Side-chain variants of a minibinder against gluconate 5-dehydrogenase

An arginine on a loop of the target, bacterial gluconate 5-dehydrogenase, stood out at this site, lying against both the first and second helices of an 81-residue minibinder. The structures and binding outcomes described here were all predicted by computer, and none was measured.

Target sequence: MTDSLFSVAGQVVWVSGGSRGIGRAIAAGFVKRGAQVIITSRDADSLAKTAGELQGGKPVQTHVCDVAAPEQIRETAAALWEQYGPIDTLVNVAGVNRRKAALDVTEEDFDFVVDINLKGAFLLSQEVGRRMVARQSGAQINIASLNTDRPLKNVAPYALSKAAMGQMTRSLAMEWGPHQVRVNGIAPGFILTDLTEKLWSDPAMREWGLANTPQRRLGLPEDMVGAAIFLASPASAFMTGQTLYVDGGFTAGWSWPIPE

Starting binder: MSIAEQIEDVLNQLGQYIDDDQQDSFTQFADFALAKYREGKKDEGQEQVNAIVEYMLNDKDSADPEETKELAERLRDLWNQ

In silico complex, binder last:
Amino acid sequence: MTDSLFSVAGQVVWVSGGSRGIGRAIAAGFVKRGAQVIITSRDADSLAKTAGELQGGKPVQTHVCDVAAPEQIRETAAALWEQYGPIDTLVNVAGVNRRKAALDVTEEDFDFVVDINLKGAFLLSQEVGRRMVARQSGAQINIASLNTDRPLKNVAPYALSKAAMGQMTRSLAMEWGPHQVRVNGIAPGFILTDLTEKLWSDPAMREWGLANTPQRRLGLPEDMVGAAIFLASPASAFMTGQTLYVDGGFTAGWSWPIPE
Amino acid sequence: MSIAEQIEDVLNQLGQYIDDDQQDSFTQFADFALAKYREGKKDEGQEQVNAIVEYMLNDKDSADPEETKELAERLRDLWNQ
């Protein structure tokens, strides 16, 4: 028997941005725990590949949706509700960036980042939330960033969008709590992938990353799964409006150069 | 535009094809590589640029694989000037 406190078995889970990276890892975690998972992204080929690779549970369903296109958000939500019934959990994974010094950021750069990371995420949350509120049930999980709390240099529009996502999480929790819809976030630390592992090959930068991460390792996409399952499960029933930093301690404090 | 400015522009455009969980590392090491290039020490950023180019050239699952490939080839060509 599955522990009911942490169980997501039988849920219908929508992972927006679920074809790659953290979104894929979260989708895989839900599949293995008996959820009906739907993944969406802009790219049908990437979705089909990921759906074919995710095993150990119910077949993963796919739907193309560009969160920069509000009409696609509305159409997708309606289609998924009709085909699979009520969505129990929405996971918002969105993130684009245009790295520039703040003085060089154009209005186009700003709009590109904000329209996708913030506006798109809000409109998706709103469309799904309308249905969850009407049903008096649901959970939403917003993927934030280290930049929600600790901005990196030369990413001002990105950092703004991720900080605002933290406030979106709080705002929606305040309004939807009376309707039994919970809204929380996960802020990942530095994540190792095939690409970023090679980027971190510089010895000085790697030493810096490890020194500033109390757990003395960088994260993996799979490190986010436990938090996502928890936030979707009955175990977090009295938790809304919170962003969990899953970052190995990177944002917990300040690294002091005190010898051990 | 200078070569350094063209490299920066290509790296910024590649950001739209980088997964969210890679953005912090990607942007930081794009800054690292650009700083080394501008200091006349591009060999010290070579490994990061090679990693970016290789990853992007092989990313068949990006939202726009053809544009991703074009940008990666431009980065390689600009960097090797």
């Amino acid at each position: 028997m599955t522990d009911s406190l942490f169980s997501v078995a039988g849920q219908v889970v929508w992972v927006s941005g679920g074809s790659r990276g953290i979104g894929r890892a979260i989708a895989a975690g839900f599949v293995k725990r008996g959820a009906q998972v739907i993944i969406t992204s802009r790219d049908a080929d990437s979705l089909a590949k990921t759906a074919g690779e995710l095993q150990g549970g119910k077949p993963v369903q796919t739907h193309v949706c560009d969160v920069a296109a509000p009409e696609q958000i509305r159409e997708t939500a309606a289609a998924l509700w009709e085909q699979y019934g009520p969505i129990d959990t929405l996971v918002n994974v969105a993130g684009v960036n245009r790295r520039k010094a703040a003085l060089d950021v154009t209005e186009e750069d700003f709009d590109f980042v904000v329209d996708i990371n913030l506006k798109g995420a809000f409109l998706l949350s709103q469309e799904v939330g309308r249905r969850m509120v009407a049903r008096q049930s649901g959970a939403q999980i917003n993927i934030a960033s280290l930049n929600t709390d600790r901005p990196l240099k030369n990413v001002a529009p990105y950092a703004l969008s991720k900080a605002a996502m933290g406030q979106m999480t709080r705002s929606l929790a305040m309004e939807w709590g009376p309707h039994q819809v919970r809204v929380n976030g996960i802020a990942p630390g530095f994540i190792l992938t095939d690409l970023t592992e090679k980027l971190w090959s510089d010895p000085a930068m790697r030493e810096w990353g490890l020194a500033n991460t109390p757990q003395r390792r960088l994260g993996l996409p799979e490190d986010m799964v436990g938090a996502a399952i928890f936030l979707a499960s009955p175990a977090s029933a009295f938790m809304t409006g919170q962003t969990l930093y899953v970052d190995g301690g990177f944002t917990a404090g300040w690294s002091w150069p005190i010898p051990e | 535009m200078s070569i350094a400015e063209q490299i920066e522009d290509v790296l910024n455009q590649l950001g739209q094809y980088i997964d969210d969980d890679q953005q912090d590392s990607f942007t930081q090491f794009a800054d690292f590589a650009l700083a080394k290039y501008r200091e006349g020490k591009k060999d010290e950023g070579q490994e990061q640029v090679n990693a970016i180019v290789e990853y992007m050239l092989n990313d068949k699952d990006s939202a726009d694989p053809e544009e991703t490939k074009e940008l990666a080839e431009r980065l390689r060509d600009l960097w090797n000037q």

That arginine was R99. The binder's second helix ran through the middle of the site, from the target's Y158 and K162 toward its L199, W200 and M205. The third helix lay along target residues L195 to S201, and acidic binder loops flanked the target's R20. Each design was made from the current lead, initially this starting binder, and compared with it.

The first design carried E47Y, in the third helix, where the glutamate had hydrogen-bonded to the target's S201. It was a much poorer predicted binder than the start. The tyrosine lay against target residues S201 and D202 and bonded to the backbone of K198, while the binder's Q48 and A51 lost their holds on the L199 backbone and K198, respectively. The ring may have made its contacts at its neighbours' expense.

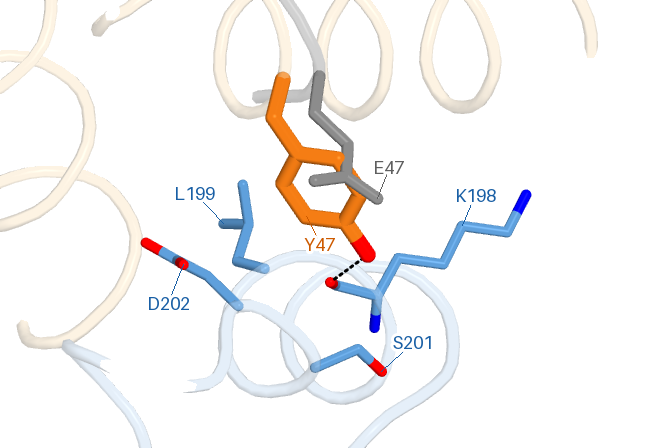
E47Y beside target residues K198, S201 and D202, with the old side chain in gray, the new one in orange and the target's residues in blue. Only one of the repeated predictions is pictured each time, with dashes for its possible hydrogen bonds; a bond that most other predictions lack is treated as absent in the text.

D24F replaced a second-helix aspartate that hydrogen-bonded to the target's N147 and touched L152 and F190. This design was expected to be a far weaker binder. The phenylalanine kept both nonpolar contacts and added the target's L146, but the bond to N147 was gone. Despite its greasy surroundings, the position seemed to need a small polar group.

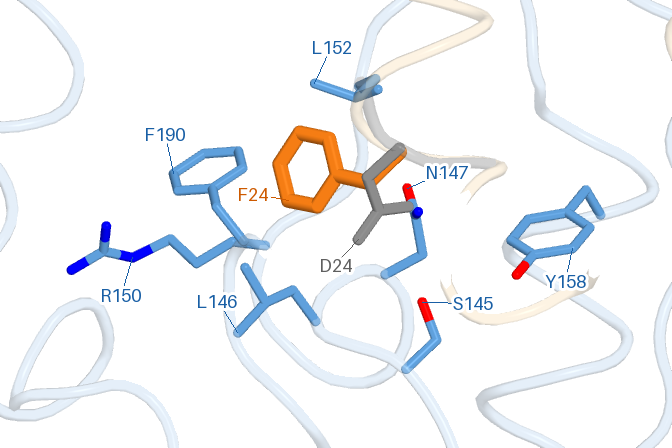
D24F among target residues L146, N147, L152 and F190.

In the loop before the second helix, D19K changed an aspartate that formed a salt bridge with the target's R20. The result was a much poorer predicted binder. The lysine remained against R20, putting positive charges side by side, and the binder's Y55 lost its hydrogen bond to the same arginine. Repulsion in place of attraction was the likely cause.

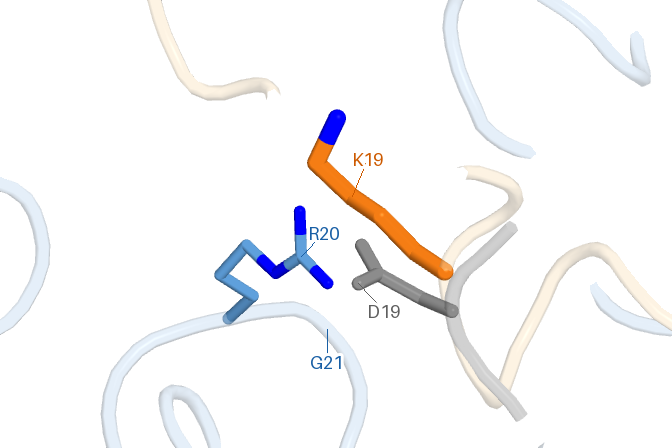
D19K near target residues R20 and G21.

E54D shortened a third-helix glutamate that paired with the target's K198. Predicted binding was about the same, and the start remained the current lead. The aspartate made no lasting contact with the target, suggesting that this salt bridge had contributed little, as is common for ion pairs open to water.

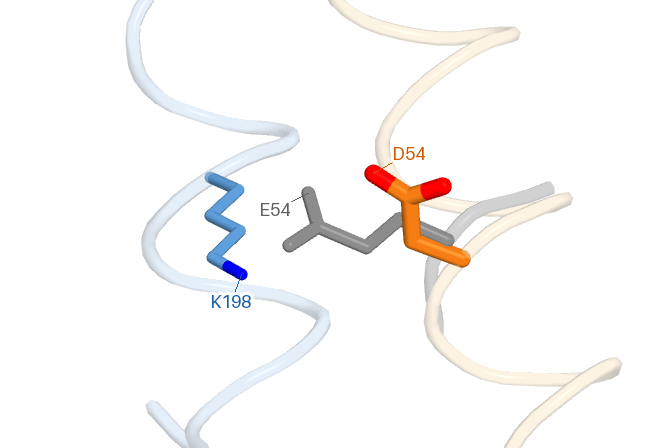
E54D with the target's K198.

Q28V altered the middle of the second helix, where the glutamine had rested against the target's M205. This design was expected to be a stronger binder and became the current lead. The valine sat against target residues L152 and F190. A compact hydrocarbon side chain probably matched that nonpolar patch better than a flexible amide had.

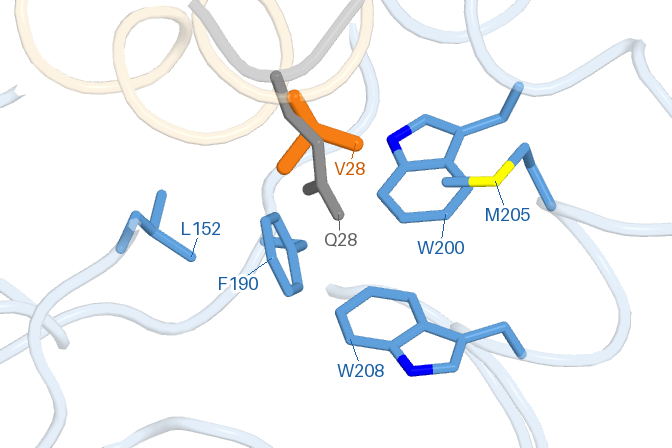
Q28V among target residues L152, F190, W200, M205 and W208.

With V28 in place, L34F enlarged a second-helix leucine that only grazed the target's R99. It was neither a better nor a poorer predicted binder, and the mutation was not kept. The phenylalanine found no steady partner. The binder's A30 gained contact with R99 while E8 lost its salt bridge there, among small shifts that may have cancelled out.

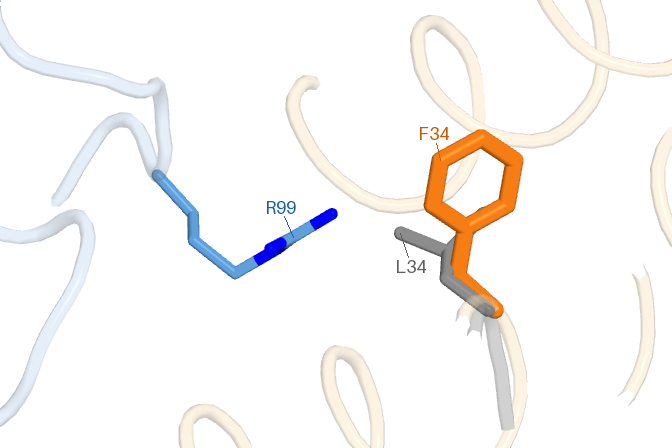
L34F with the target's R99.

A63L changed a binder loop alanine that touched the target's R42. Expected binding hardly moved, so the alanine stayed. The leucine met the same arginine and nothing new, and its extra bulk apparently had little to fill.

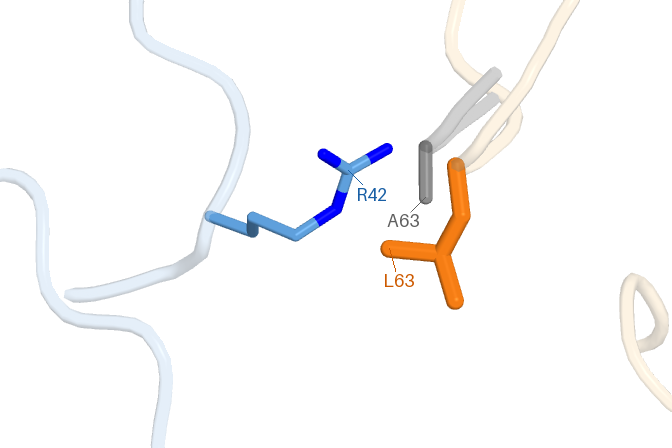
A63L beside the target's R42.

In the first helix, Q16E put a charge on a glutamine that lay against the target's F112 and shared a backbone-to-backbone hydrogen bond with N97. The design was about as good a predicted binder as the current lead, which was retained. The glutamate kept the F112 contact and formed a salt bridge with the target's R42. That pairing may only have repaid the cost of drawing a charge partly out of water.

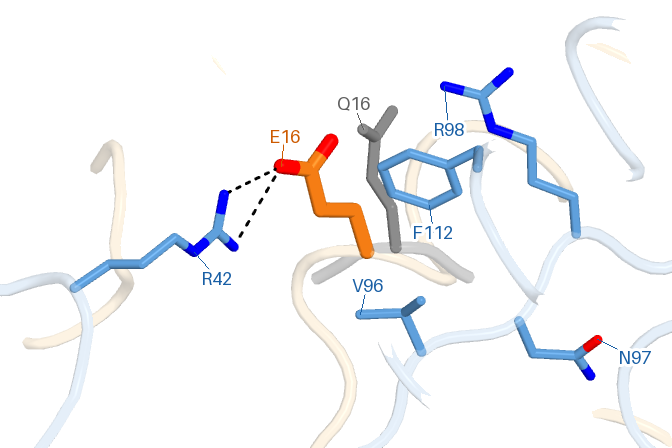
Q16E among target residues R42, N97, R98 and F112.

F29M exchanged a second-helix phenylalanine that nestled against the target's L199, W200 and M205. A far weaker binder was expected from this change. The methionine touched L195 and L199 but no longer reached W200 or M205, and the binder's neighbouring V28 came away from the target's L152. A flexible chain, although still nonpolar, seemed unable to stand in for a flat ring.

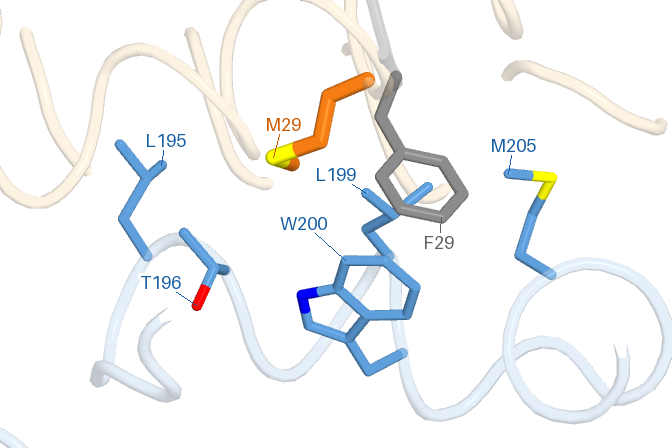
F29M with target residues L195, L199, W200 and M205.

Near the start of the second helix, D21W replaced an aspartate that touched the target's G21, I22 and I191 and accepted a hydrogen bond from the I22 backbone. Predicted binding was essentially unchanged, and the mutation was set aside. The tryptophan spread over target residues R20, G21, I22 and V93 without making that bond. Its broader surface perhaps offset the lost polar interaction.

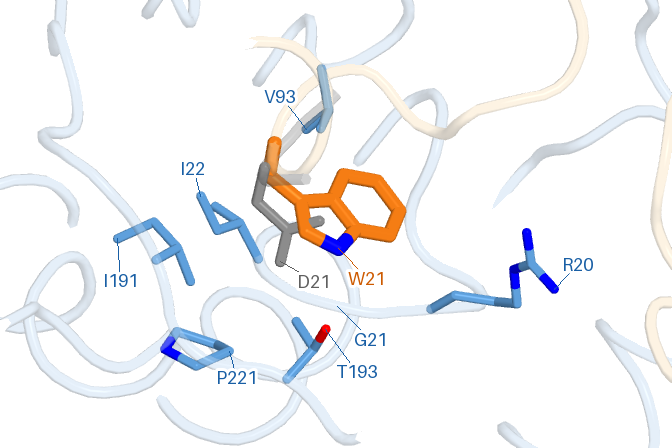
D21W among target residues R20, G21, I22, V93 and I191.

G15S added a side chain in the first helix, where the glycine had only brushed the target's N97. This was a better predicted binder and took over as the current lead. The serine lay against the target's R99 and hydrogen-bonded to its backbone. The binder's Q16 and Q23 also gained bonds to R98 and N97, respectively, though T27 lost its bond to N97. A closer fit to this target loop probably helped, and replacing glycine may also have steadied the helix.

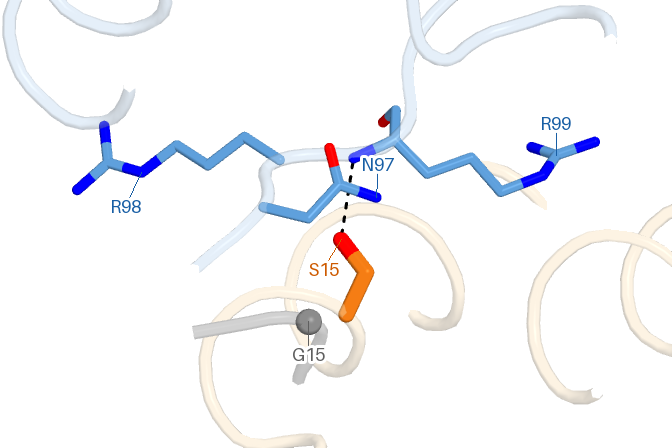
G15S alongside target residues N97, R98 and R99.

On top of S15 and V28 came G45I+I52L, both in the third helix. The glycine had made no consistent target contact, and the isoleucine had touched the target's L199. The design was expected to be a stronger binder, and both mutations passed into the current lead. I45 reached the target's D202, while L52 lay against L195. In the second helix, V28 added the target's M205 and W208 and F32 traded D202 for A204, although F29 left W200. Better nonpolar packing and a firmer helix were both plausible reasons, but neither mutation was tried alone, so the credit could not be divided.

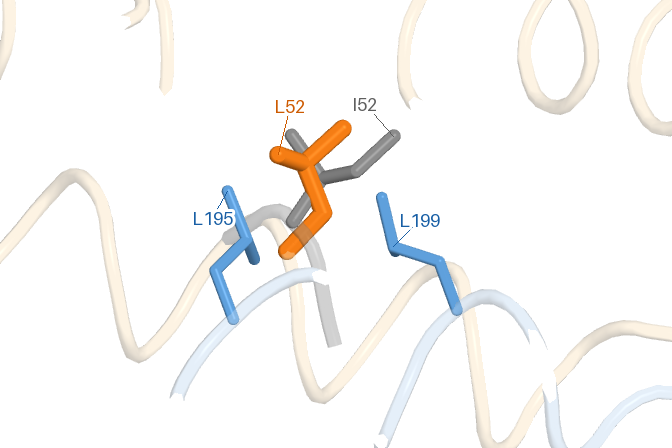
I52L with target residues L195 and L199.

D19E lengthened the binder loop aspartate that paired with the target's R20. It proved a comparable predicted binder and was not carried forward. The glutamate lay along R20 and preserved the salt bridge. Taken with D19K, this suggested that the sign of the charge mattered more here than the length of the side chain.

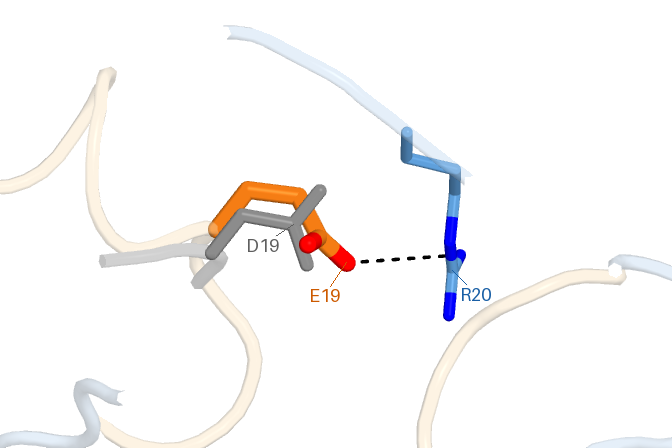
D19E beside the target's R20.

F29H replaced the second-helix phenylalanine, which in the current lead touched the target's L199 and M205. The design was expected to bind about equally well, and the phenylalanine stayed. The histidine held both contacts. Since this more polar ring was tolerated where methionine had not been, flat shape seemed more important than greasiness, although the two mutations were made in different leads.

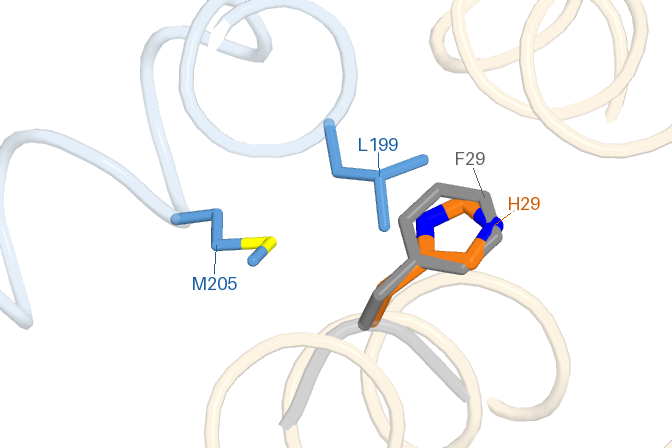
F29H with target residues L199 and M205.

S25H changed a second-helix serine that sat against the target's T196 and hydrogen-bonded to W200. This gave a poorer predicted binder. The histidine kept those interactions, added the target's F190 and I191, and bonded to the I191 backbone. Its own contacts therefore did not explain the decline. The binder's Q22 and D24, however, lost packing against T193 and L146, respectively, hinting that the ring crowded this stretch of helix.

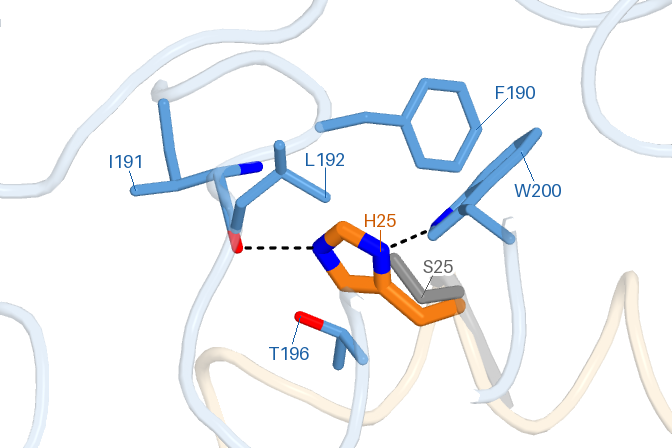
S25H among target residues F190, I191, T196 and W200.

Further along that helix, D31E extended an aspartate that formed a salt bridge with the target's R99. It was expected to be neither a stronger nor a weaker binder, leaving the current lead in place. The glutamate kept R99, paired with the target's K153 as well, and hydrogen-bonded to N154. The added bonds may have been balanced by the cost of ordering a longer side chain.

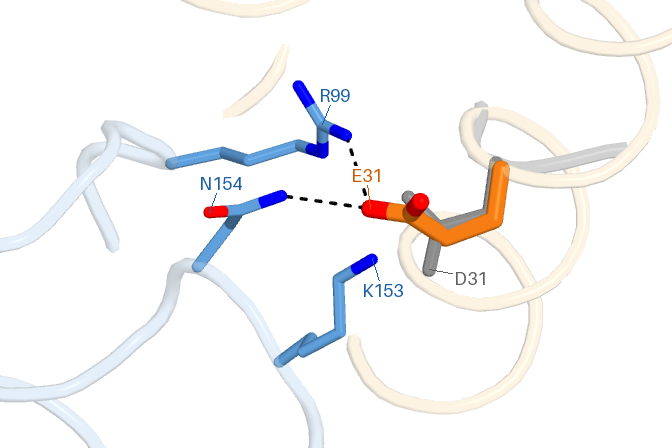
D31E with target residues R99, K153 and N154.

The best design overall was G15S+Q28V+G45I+I52L. It was a far better predicted binder than the start, and its interface was modelled with confidence.

Final binder: MSIAEQIEDVLNQLSQYIDDDQQDSFTVFADFALAKYREGKKDEIQEQVNALVEYMLNDKDSADPEETKELAERLRDLWNQ

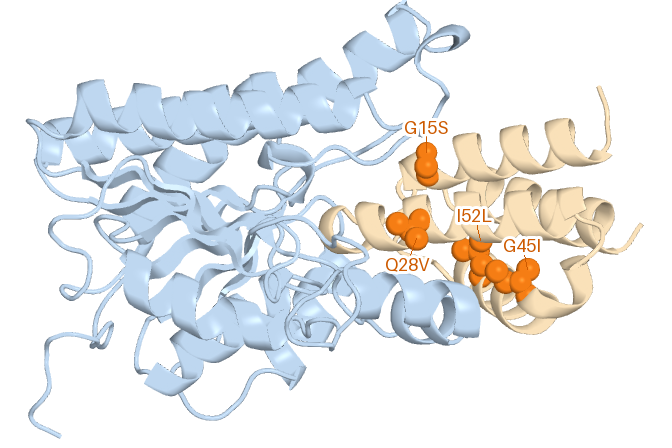
The whole final complex, with the target in pale blue, the binder in pale orange and the side chains that differ from the start as orange spheres.

For this target, the predictions favored a central binder helix that was polar at one end and nonpolar further along. At the polar end, the binder's D20, which was never varied, met the target's Y158 and K162, D24 bonded to N147, and a small S25 bonded to W200. Beyond them, the preference was for a compact nonpolar residue at binder position 28, facing the target's L152, F190, M205 and W208, and a flat ring at 29, facing L199 and M205.

On the flanks, the predictions favored serine at binder position 15 against the backbone of the target's R99, an acid of either length at 19 opposite R20, and the binder's I45 and L52 taken together. They went against a positive charge at 19, a large aromatic at 24 or 47, histidine's bulk at 25 and a flexible methionine at 29. Extra salt bridges from positions 16 and 31 brought no clear predicted gain, so a side chain's fit to its surroundings appeared to matter more than simply adding contacts.